# Antibody Fv variants against a bacterial DUF433 protein

The target was a bacterial DUF433 domain-containing protein: MKPKEIDYLHITVDKNICGGRPIIKGTRTSVANIAGYYLMGLTPEEIQRELPHLNLSQVFDALAFYLDHRETIDREIEQDREEVVSIEFPAGKY

The starting Fv was: VH: QVQLVQSGAEVKKPGASVKVSCKAFGYTFTEYNIHWVRQAPGQGLEWVGWINPDNGDTNYAQKFQGRVTMTRDTSISTAYMELSRLRSDDTAVYYCARESQYSVLFGIWGQGTMVTVSS VL: DIQMTQSPSSVSASVGDRVTIACRASESSNGPLNWYQQRPGKAPQLLIYAYNKLASGVPSRFSGSGSGTDFTLTINSLQPEDFATYYCQQLGKYSATFGGGTKLEIK

A model of the two together, with the target as the first chain:
Amino acid sequence: MKPKEIDYLHITVDKNICGGRPIIKGTRTSVANIAGYYLMGLTPEEIQRELPHLNLSQVFDALAFYLDHRETIDREIEQDREEVVSIEFPAGKY
Amino acid sequence: QVQLVQSGAEVKKPGASVKVSCKAFGYTFTEYNIHWVRQAPGQGLEWVGWINPDNGDTNYAQKFQGRVTMTRDTSISTAYMELSRLRSDDTAVYYCARESQYSVLFGIWGQGTMVTVSS
Amino acid sequence: DIQMTQSPSSVSASVGDRVTIACRASESSNGPLNWYQQRPGKAPQLLIYAYNKLASGVPSRFSGSGSGTDFTLTINSLQPEDFATYYCQQLGKYSATFGGGTKLEIK
Repeated sequence: MKPKEIDYLHITVDKNICGGRPIIKGTRTSVANIAGYYLMGLTPEEIQRELPHLNLSQVFDALAFYLDHRETIDREIEQDREEVVSIEFPAGKY
Repeated sequence: QVQLVQSGAEVKKPGASVKVSCKAFGYTFTEYNIHWVRQAPGQGLEWVGWINPDNGDTNYAQKFQGRVTMTRDTSISTAYMELSRLRSDDTAVYYCARESQYSVLFGIWGQGTMVTVSS
Repeated sequence: DIQMTQSPSSVSASVGDRVTIACRASESSNGPLNWYQQRPGKAPQLLIYAYNKLASGVPSRFSGSGSGTDFTLTINSLQPEDFATYYCQQLGKYSATFGGGTKLEIK
């Protein structure tokens, strides 16, 4: 008898949310978003405070998923940064 | 440069339909949902719905269910919103906006299309 | 089905003033809260995302705070270009809801 395989309890995909990228189940929060905070140096507890709709087990699950899929998620993070940087605001006011 | 460019202003009579276009530039059109948001003169923003250009899936605000149809043509990177059985209170500026994949936000907006419904 | 209540509906202020705008959701959301600025005759522009993160190029005099159902946008030392209408927005799983807006006018 083989042990039952256990994967990421809180991670899923939805083709209509975040372009089908990995997300926390029941939310619109992507693994890439959570991993982005981690890469800025935040602890899981600090990340949970920044994303108060999540609990700590969801944050840890996303970080575990990230660490298991670094190459793919790192690309998603970089694409999202470029997306946000392109937002227009009046020249010379910043 | 990423941008959304909308079709020109429309004047319609009550009972008619209007179809507004939103052409995407500078990014892969099928990778991002397109939302439609309207604003009546002097009023706030009102969400109409979204379309996923990759598969054509849509979701509409209850207020517009049965009167709005969102479509796209991926060959020309263009989304459409059609509103039927127009009433005078449908007079508004209609915006398209691109949903981000990362932070679930509307970072890129079209310039807006004025739709005037009058007899 | 989240309803967003934004207050005040308008505020008059002078250049250099500090202004705080409130936004309250009818229930906690499973998505982040965002803020948009809209100048007359223009499309809305993203100002703050994920509660308190400034969009690229947004000056540091803007800040966001709050969690759960109660959120604020603060503008320190108002500049002439800040006189605009501000909207909060919360995303549900498949929907979006905007606050009613706050018009910031020159006193």

In the starting model, VH CDR-H2 and VL CDR-L3 met the target loop around Lys15, Asn16 and Ile17. CDR-H3 reached target Arg28 and the helix bearing Asp80 and Glu83. CDR-L2 faced target Tyr37 and Glu50, while the VL framework lay against the target's tail around Phe89.

Antibody residues are marked VH or VL, and numbering is sequential along each chain. All structures and outcomes here are computed predictions, and none has been checked by experiment.

## The acidic helices and the Asn16 loop

The first mutant combined VH Arg98→His with VL Asn52→His. The arginine had packed against target Glu83 and formed a salt bridge with it, while the asparagine had only grazed target Glu50. The pair was predicted to be tolerated, with no clear gain, so the start remained the running best. Each histidine hydrogen-bonded to the corresponding glutamate, and VH Asn55 gained a bond to target Asn16. These bonds may have offset the loss of the salt bridge and of some packing on target Arg21 and Phe89.

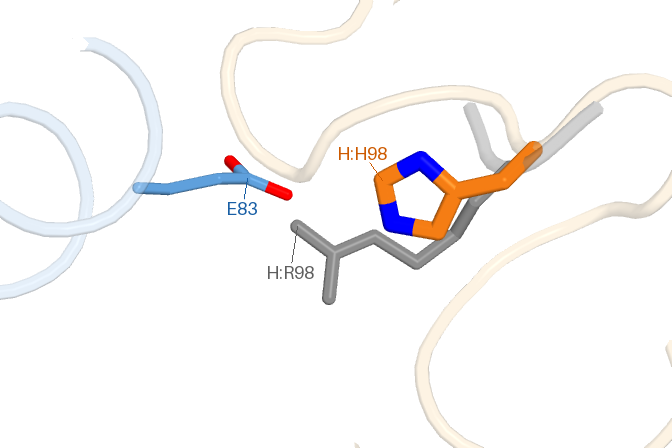
VH Arg98→His beside target Glu83, with the old side chain gray, the new one orange and target residues blue. Each close-up shows one of several predicted models, with close polar atoms joined by dashes; the text counts only contacts that most of the models share.

VH Asn52→Pro replaced a residue that hydrogen-bonded to target Asn16 and the backbone of Lys15. The result was a large predicted loss, and the asparagine stayed. The complex could not be modelled reliably, but proline cannot donate hydrogen bonds and restricts the backbone, so it probably disrupted the fit of CDR-H2.

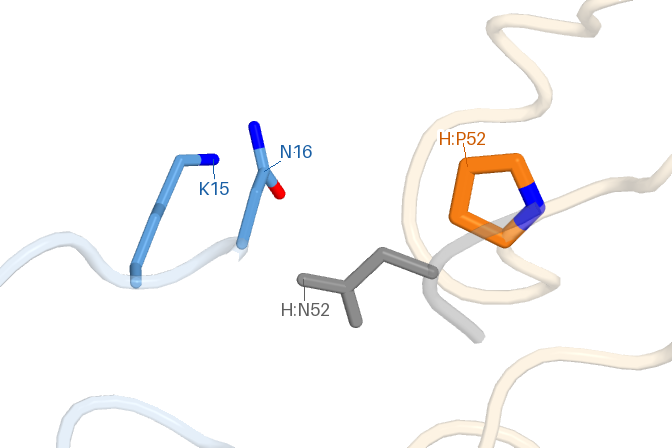
VH Asn52→Pro with target Lys15 and Asn16.

## Around target Asn16, Ile17 and Arg28

Next came VL Gly31→Glu with VL Lys93→Leu. The glycine had lightly brushed target His53, and the lysine had rested on target Ile17 while its backbone bonded to Arg28. This mutant was a better predicted binder and became the running best.

VL Glu31 packed against target Thr27 and Arg28 and hydrogen-bonded to the Arg28 backbone. VL Leu93 kept the lysine's contacts and added target Thr27. Elsewhere, VH Tyr102 traded target Ala32 and Asn33 for Val84, and VL Asn30 lost its bond to target Gly26. Fuller coverage of target Thr27 and Arg28 likely helped, though neither substitution was tested alone.

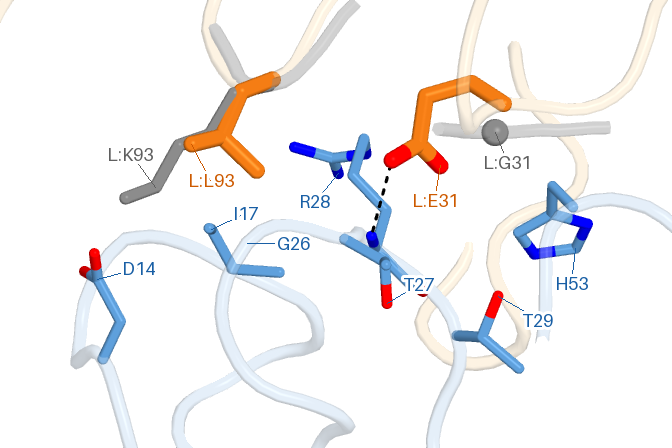
VL Lys93→Leu and Gly31→Glu with target residues including Ile17, Thr27, Arg28 and His53.

VH Trp50→Met was then combined with VL Leu93→Lys and VL Tyr94→Phe. The tryptophan had contacted target Asn16, and the leucine Ile17 and Thr27. The tyrosine had lain against target Asp14 and Ile17, hydrogen-bonding to the former. The combination was computed to be strongly unfavorable and was dropped. VH Met50 found no stable contact, VL Lys93 lost target Thr27, and VL Phe94 touched target Asn16 and Ile17 but had no hydroxyl for Asp14. A backbone bond between VL Ser56 and target Phe89 also disappeared. Any of these losses could have contributed.

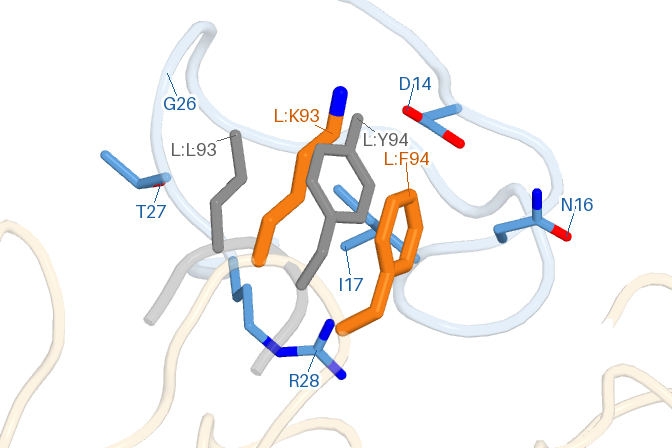
VL Leu93→Lys and Tyr94→Phe with target residues including Asp14, Asn16, Ile17 and Thr27.

VH Asn55→Gln lengthened a side chain that barely reached target Lys15 and Asn16. Predicted binding was essentially unchanged, and the substitution was not kept. Glutamine packed against target Lys15 and bonded to Asn16, but the cost of ordering a more flexible side chain may have cancelled the benefit.

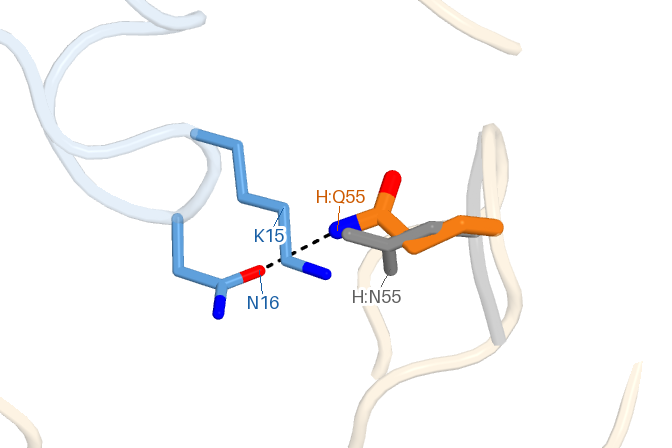
VH Asn55→Gln with target Lys15 and Asn16.

VL Gly92→Glu put an acid where glycine had made marginal contact with target Arg28. It was computed to be neutral, leaving the running best in place. The glutamate also only skimmed the arginine and formed no salt bridge, which suggested that a nearby opposite charge offered little without suitable geometry.

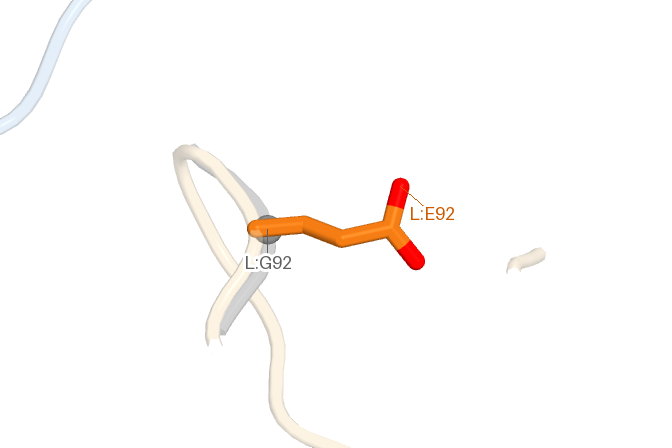
Close-up of VL Gly92→Glu.

Another mutant carried VH Tyr32→His, VL Asn30→Gln and VL Tyr94→Met. VH Tyr32 had leaned on target Glu83, VL Asn30 had grazed target Gly26, Thr27 and His53, and VL Tyr94 had held target Asp14 and Ile17. Together they were expected to reduce affinity and were set aside. The histidine and glutamine made the same contacts as their predecessors, whereas methionine kept only target Ile17. The lost hydrogen bond to Asp14 was the likeliest cause, as it also vanished with VL Phe94, although both mutants had other changes.

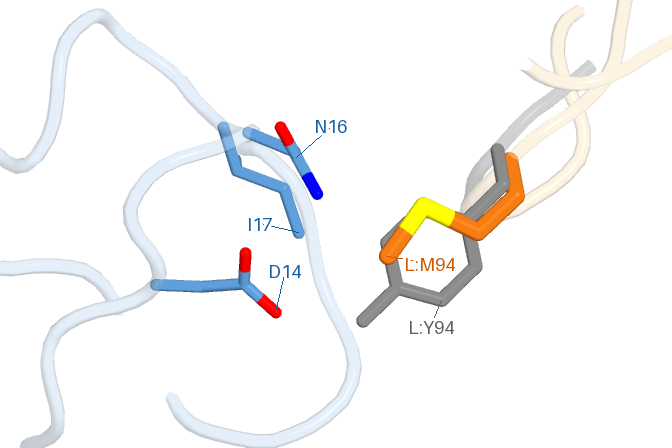
VL Tyr94→Met with target Asp14, Asn16 and Ile17.

## CDR-H3 and the edge of CDR-L1

VH Tyr102→Arg replaced a ring lying against target Asp80 and Val84. The change was predicted to be tolerated without advantage, so it was not carried forward. Arginine kept target Asp80 but lost Val84, and the bond from VL Ser56 to target Phe89 was lost too. No salt bridge appeared, though general attraction to the acidic helix may have compensated.

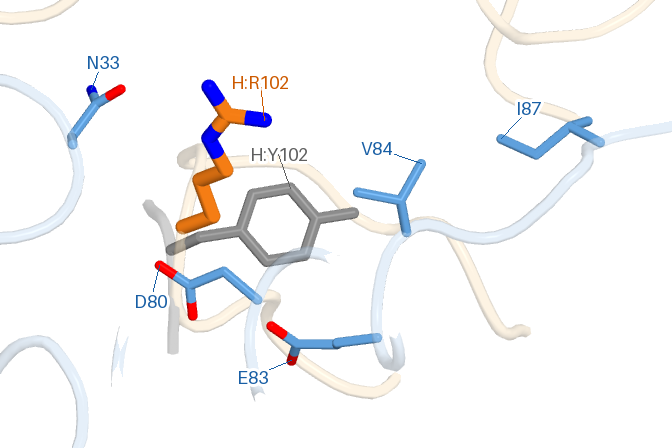
VH Tyr102→Arg with target Asn33, Asp80, Glu83, Val84 and Ile87.

VL Ser29→Thr added a methyl group to a residue at the fringe of target His53. It brought neither a predicted gain nor a loss, and serine stayed. Threonine made the same faint contact, so the position was probably too peripheral for such a small change to matter.

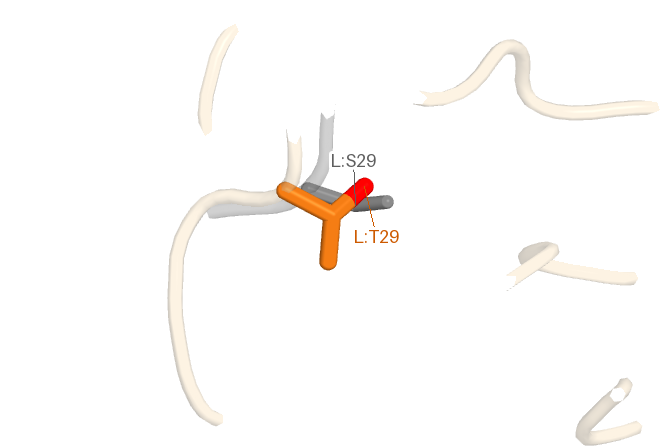
Close-up of VL Ser29→Thr.

VH Glu99→Arg reversed the charge of a residue salt-bridged to target Arg28. This mutant was a far poorer predicted binder and was discarded. No dependable binding geometry emerged, plausibly because an attraction to the target arginine had become a repulsion.

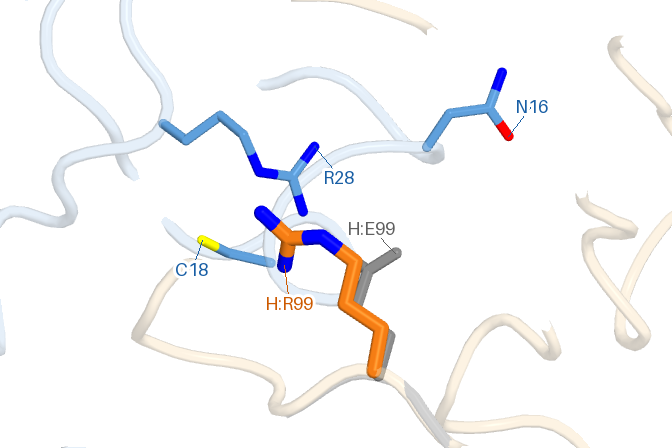
VH Glu99→Arg, laid onto the earlier design's pose, with target Asn16, Cys18 and Arg28.

VH Glu99→Tyr came with VH Gly107→Met and VL Asn30→Asp. Beyond the glutamate's bridge to target Arg28, the old contacts were faint: the glycine with target Ile87, and the asparagine with Gly26, Thr27 and His53. The set was predicted to be severely damaging and was not kept. Again the Fv could not be placed with confidence. Removing the salt bridge could explain both VH Glu99 mutants, although the other two substitutions may have contributed here.

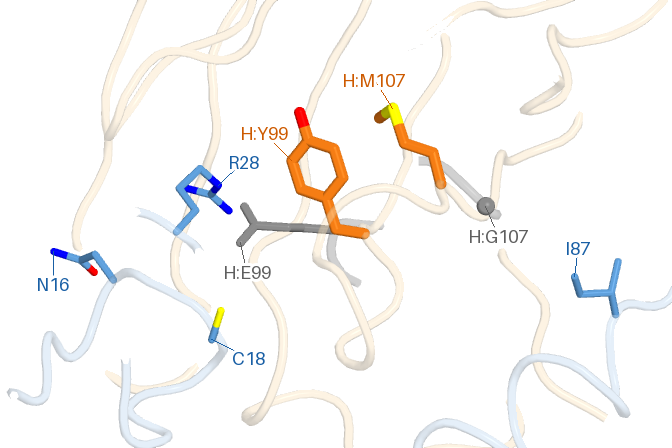
VH Glu99→Tyr and Gly107→Met with target Asn16, Cys18, Arg28 and Ile87.

The next mutant joined three VH substitutions: Tyr32→His, Gln101→Asn and Tyr102→Phe. VH Tyr32 had contacted target Glu83, VH Gln101 had packed against target Cys18 and Arg21 and bonded to the latter, and VH Tyr102 had covered target Asp80 and Val84. The trio was computed to be favorable and became the running best.

VH Asn101 kept its packing, exchanged the Arg21 bond for one to the target Gly19 backbone, and bonded to target Glu83 through its own backbone. VH Phe102 added packing on that glutamate, while VH His32 hardly reached it. The shorter amide and less polar ring may have seated CDR-H3 more snugly, but the credit belonged to the set.

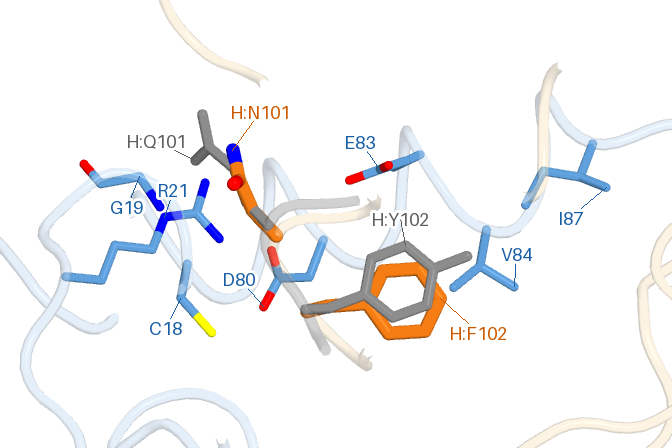
VH Gln101→Asn and Tyr102→Phe with target residues including Cys18, Gly19, Arg21, Asp80, Glu83 and Val84.

VH Val104→Pro altered a residue resting against target Arg28. It was expected to enhance affinity and was carried forward. Proline kept that contact, VL Leu91 also packed against the arginine, VL Tyr51 bonded to target His53, and VL Ser67 met target Pro52. Packing was lost between VH Asn101 and target Arg21, and between VL Tyr94 and target Ile17. Since the new contacts lay elsewhere, proline may have stiffened CDR-H3 in a shape that helped VL settle.

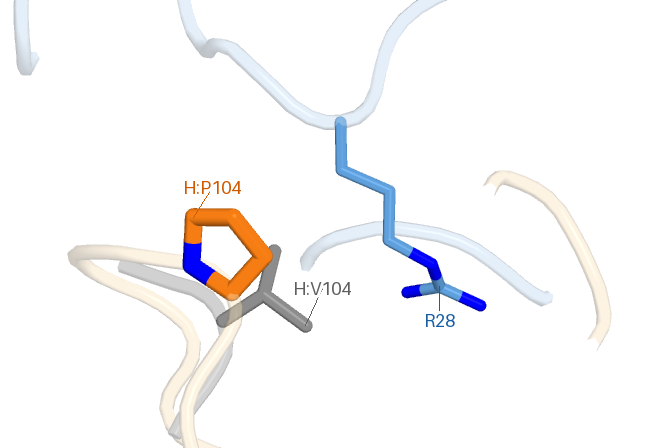
VH Val104→Pro with target Arg28.

## CDR-L2 and the neighboring framework

VH Gly107→Glu, VL Asn30→His and VL Tyr49→Met changed three lightly engaged residues. The glycine had brushed target Ile87, the asparagine Gly26, Thr27 and His53, and the tyrosine Val84. The outcome was a predicted loss, so the running best stood.

VL His30 stayed peripheral and VL Met49 packed against target Ile87. VH Glu107 touched target Val85 but brought its charge close to target Glu83, which lost its bonds to VH Ser100 and Asn101. VL Gln37 also lost target Phe89. Repulsion between the acids was a plausible cause, though it was not isolated.

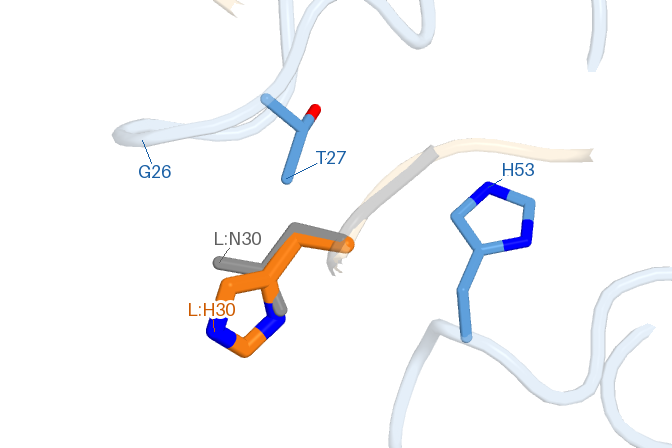
VL Asn30→His with target Gly26, Thr27 and His53.

VL Tyr49→Glu was paired with VL Lys53→Gln. The tyrosine had just reached target Val84, while the lysine had lain against target Tyr37 and salt-bridged to Glu50. This was a poorer predicted binder and was not adopted. VL Gln53 kept the packing without the bridge, and VL Glu49 only grazed target Asn33. The Fv shifted, moving VH Phe102 from target Val84 toward Ser30 and Ala32 and again breaking the same two bonds to target Glu83. The missing salt bridge may have been responsible, as may the loss of the VL Tyr49 ring, shared with the previous mutant.

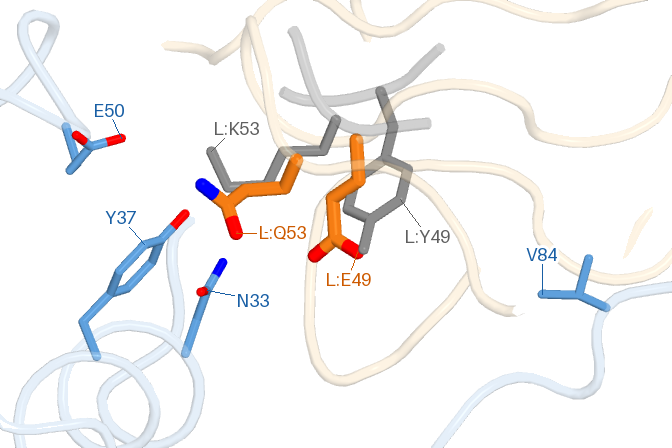
VL Lys53→Gln and Tyr49→Glu with target Asn33, Tyr37, Glu50 and Val84.

## The whole interface

The best design overall was the mutant that added VH Val104→Pro, on top of VH Tyr32→His, Gln101→Asn and Tyr102→Phe and VL Gly31→Glu and Lys93→Leu. It was a far better predicted binder than the start, with a confidently modelled interface.

Its sequence was: VH: QVQLVQSGAEVKKPGASVKVSCKAFGYTFTEHNIHWVRQAPGQGLEWVGWINPDNGDTNYAQKFQGRVTMTRDTSISTAYMELSRLRSDDTAVYYCARESNFSPLFGIWGQGTMVTVSS VL: DIQMTQSPSSVSASVGDRVTIACRASESSNEPLNWYQQRPGKAPQLLIYAYNKLASGVPSRFSGSGSGTDFTLTINSLQPEDFATYYCQQLGLYSATFGGGTKLEIK

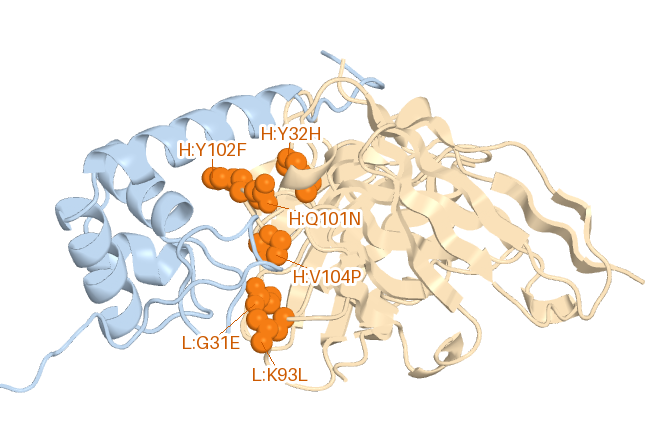
The final complex, with the target pale blue, the Fv pale orange and side chains that differ from the start as orange spheres.

The predictions favored surrounding target Arg28, with an acid at VH 99, proline at VH 104, and the pairing of VL Glu31 and Leu93. At the target's Asn16 loop they favored hydrogen bonds from VH Asn52 and, less certainly, the VL Tyr94 hydroxyl and the VH Trp50 ring. Around target Glu83, the preferred arrangement offered a salt bridge from VH Arg98, hydrogen bonds from VH Ser100 and the Asn101 backbone, and packing from VH Phe102, though VH 98 and 102 allowed some variation. The best model also kept a positive charge at VL 53 for target Glu50 and framework packing around target Phe89.

The predictions argued against proline at VH 52 and against losing the acid at VH 99. On the weaker evidence of combined substitutions, they also disfavored an acid at VH 107 and replacing VL Tyr49, Lys53 or Tyr94. The substitutions tried at VH 55, VL 29 and VL 92 offered no predicted benefit.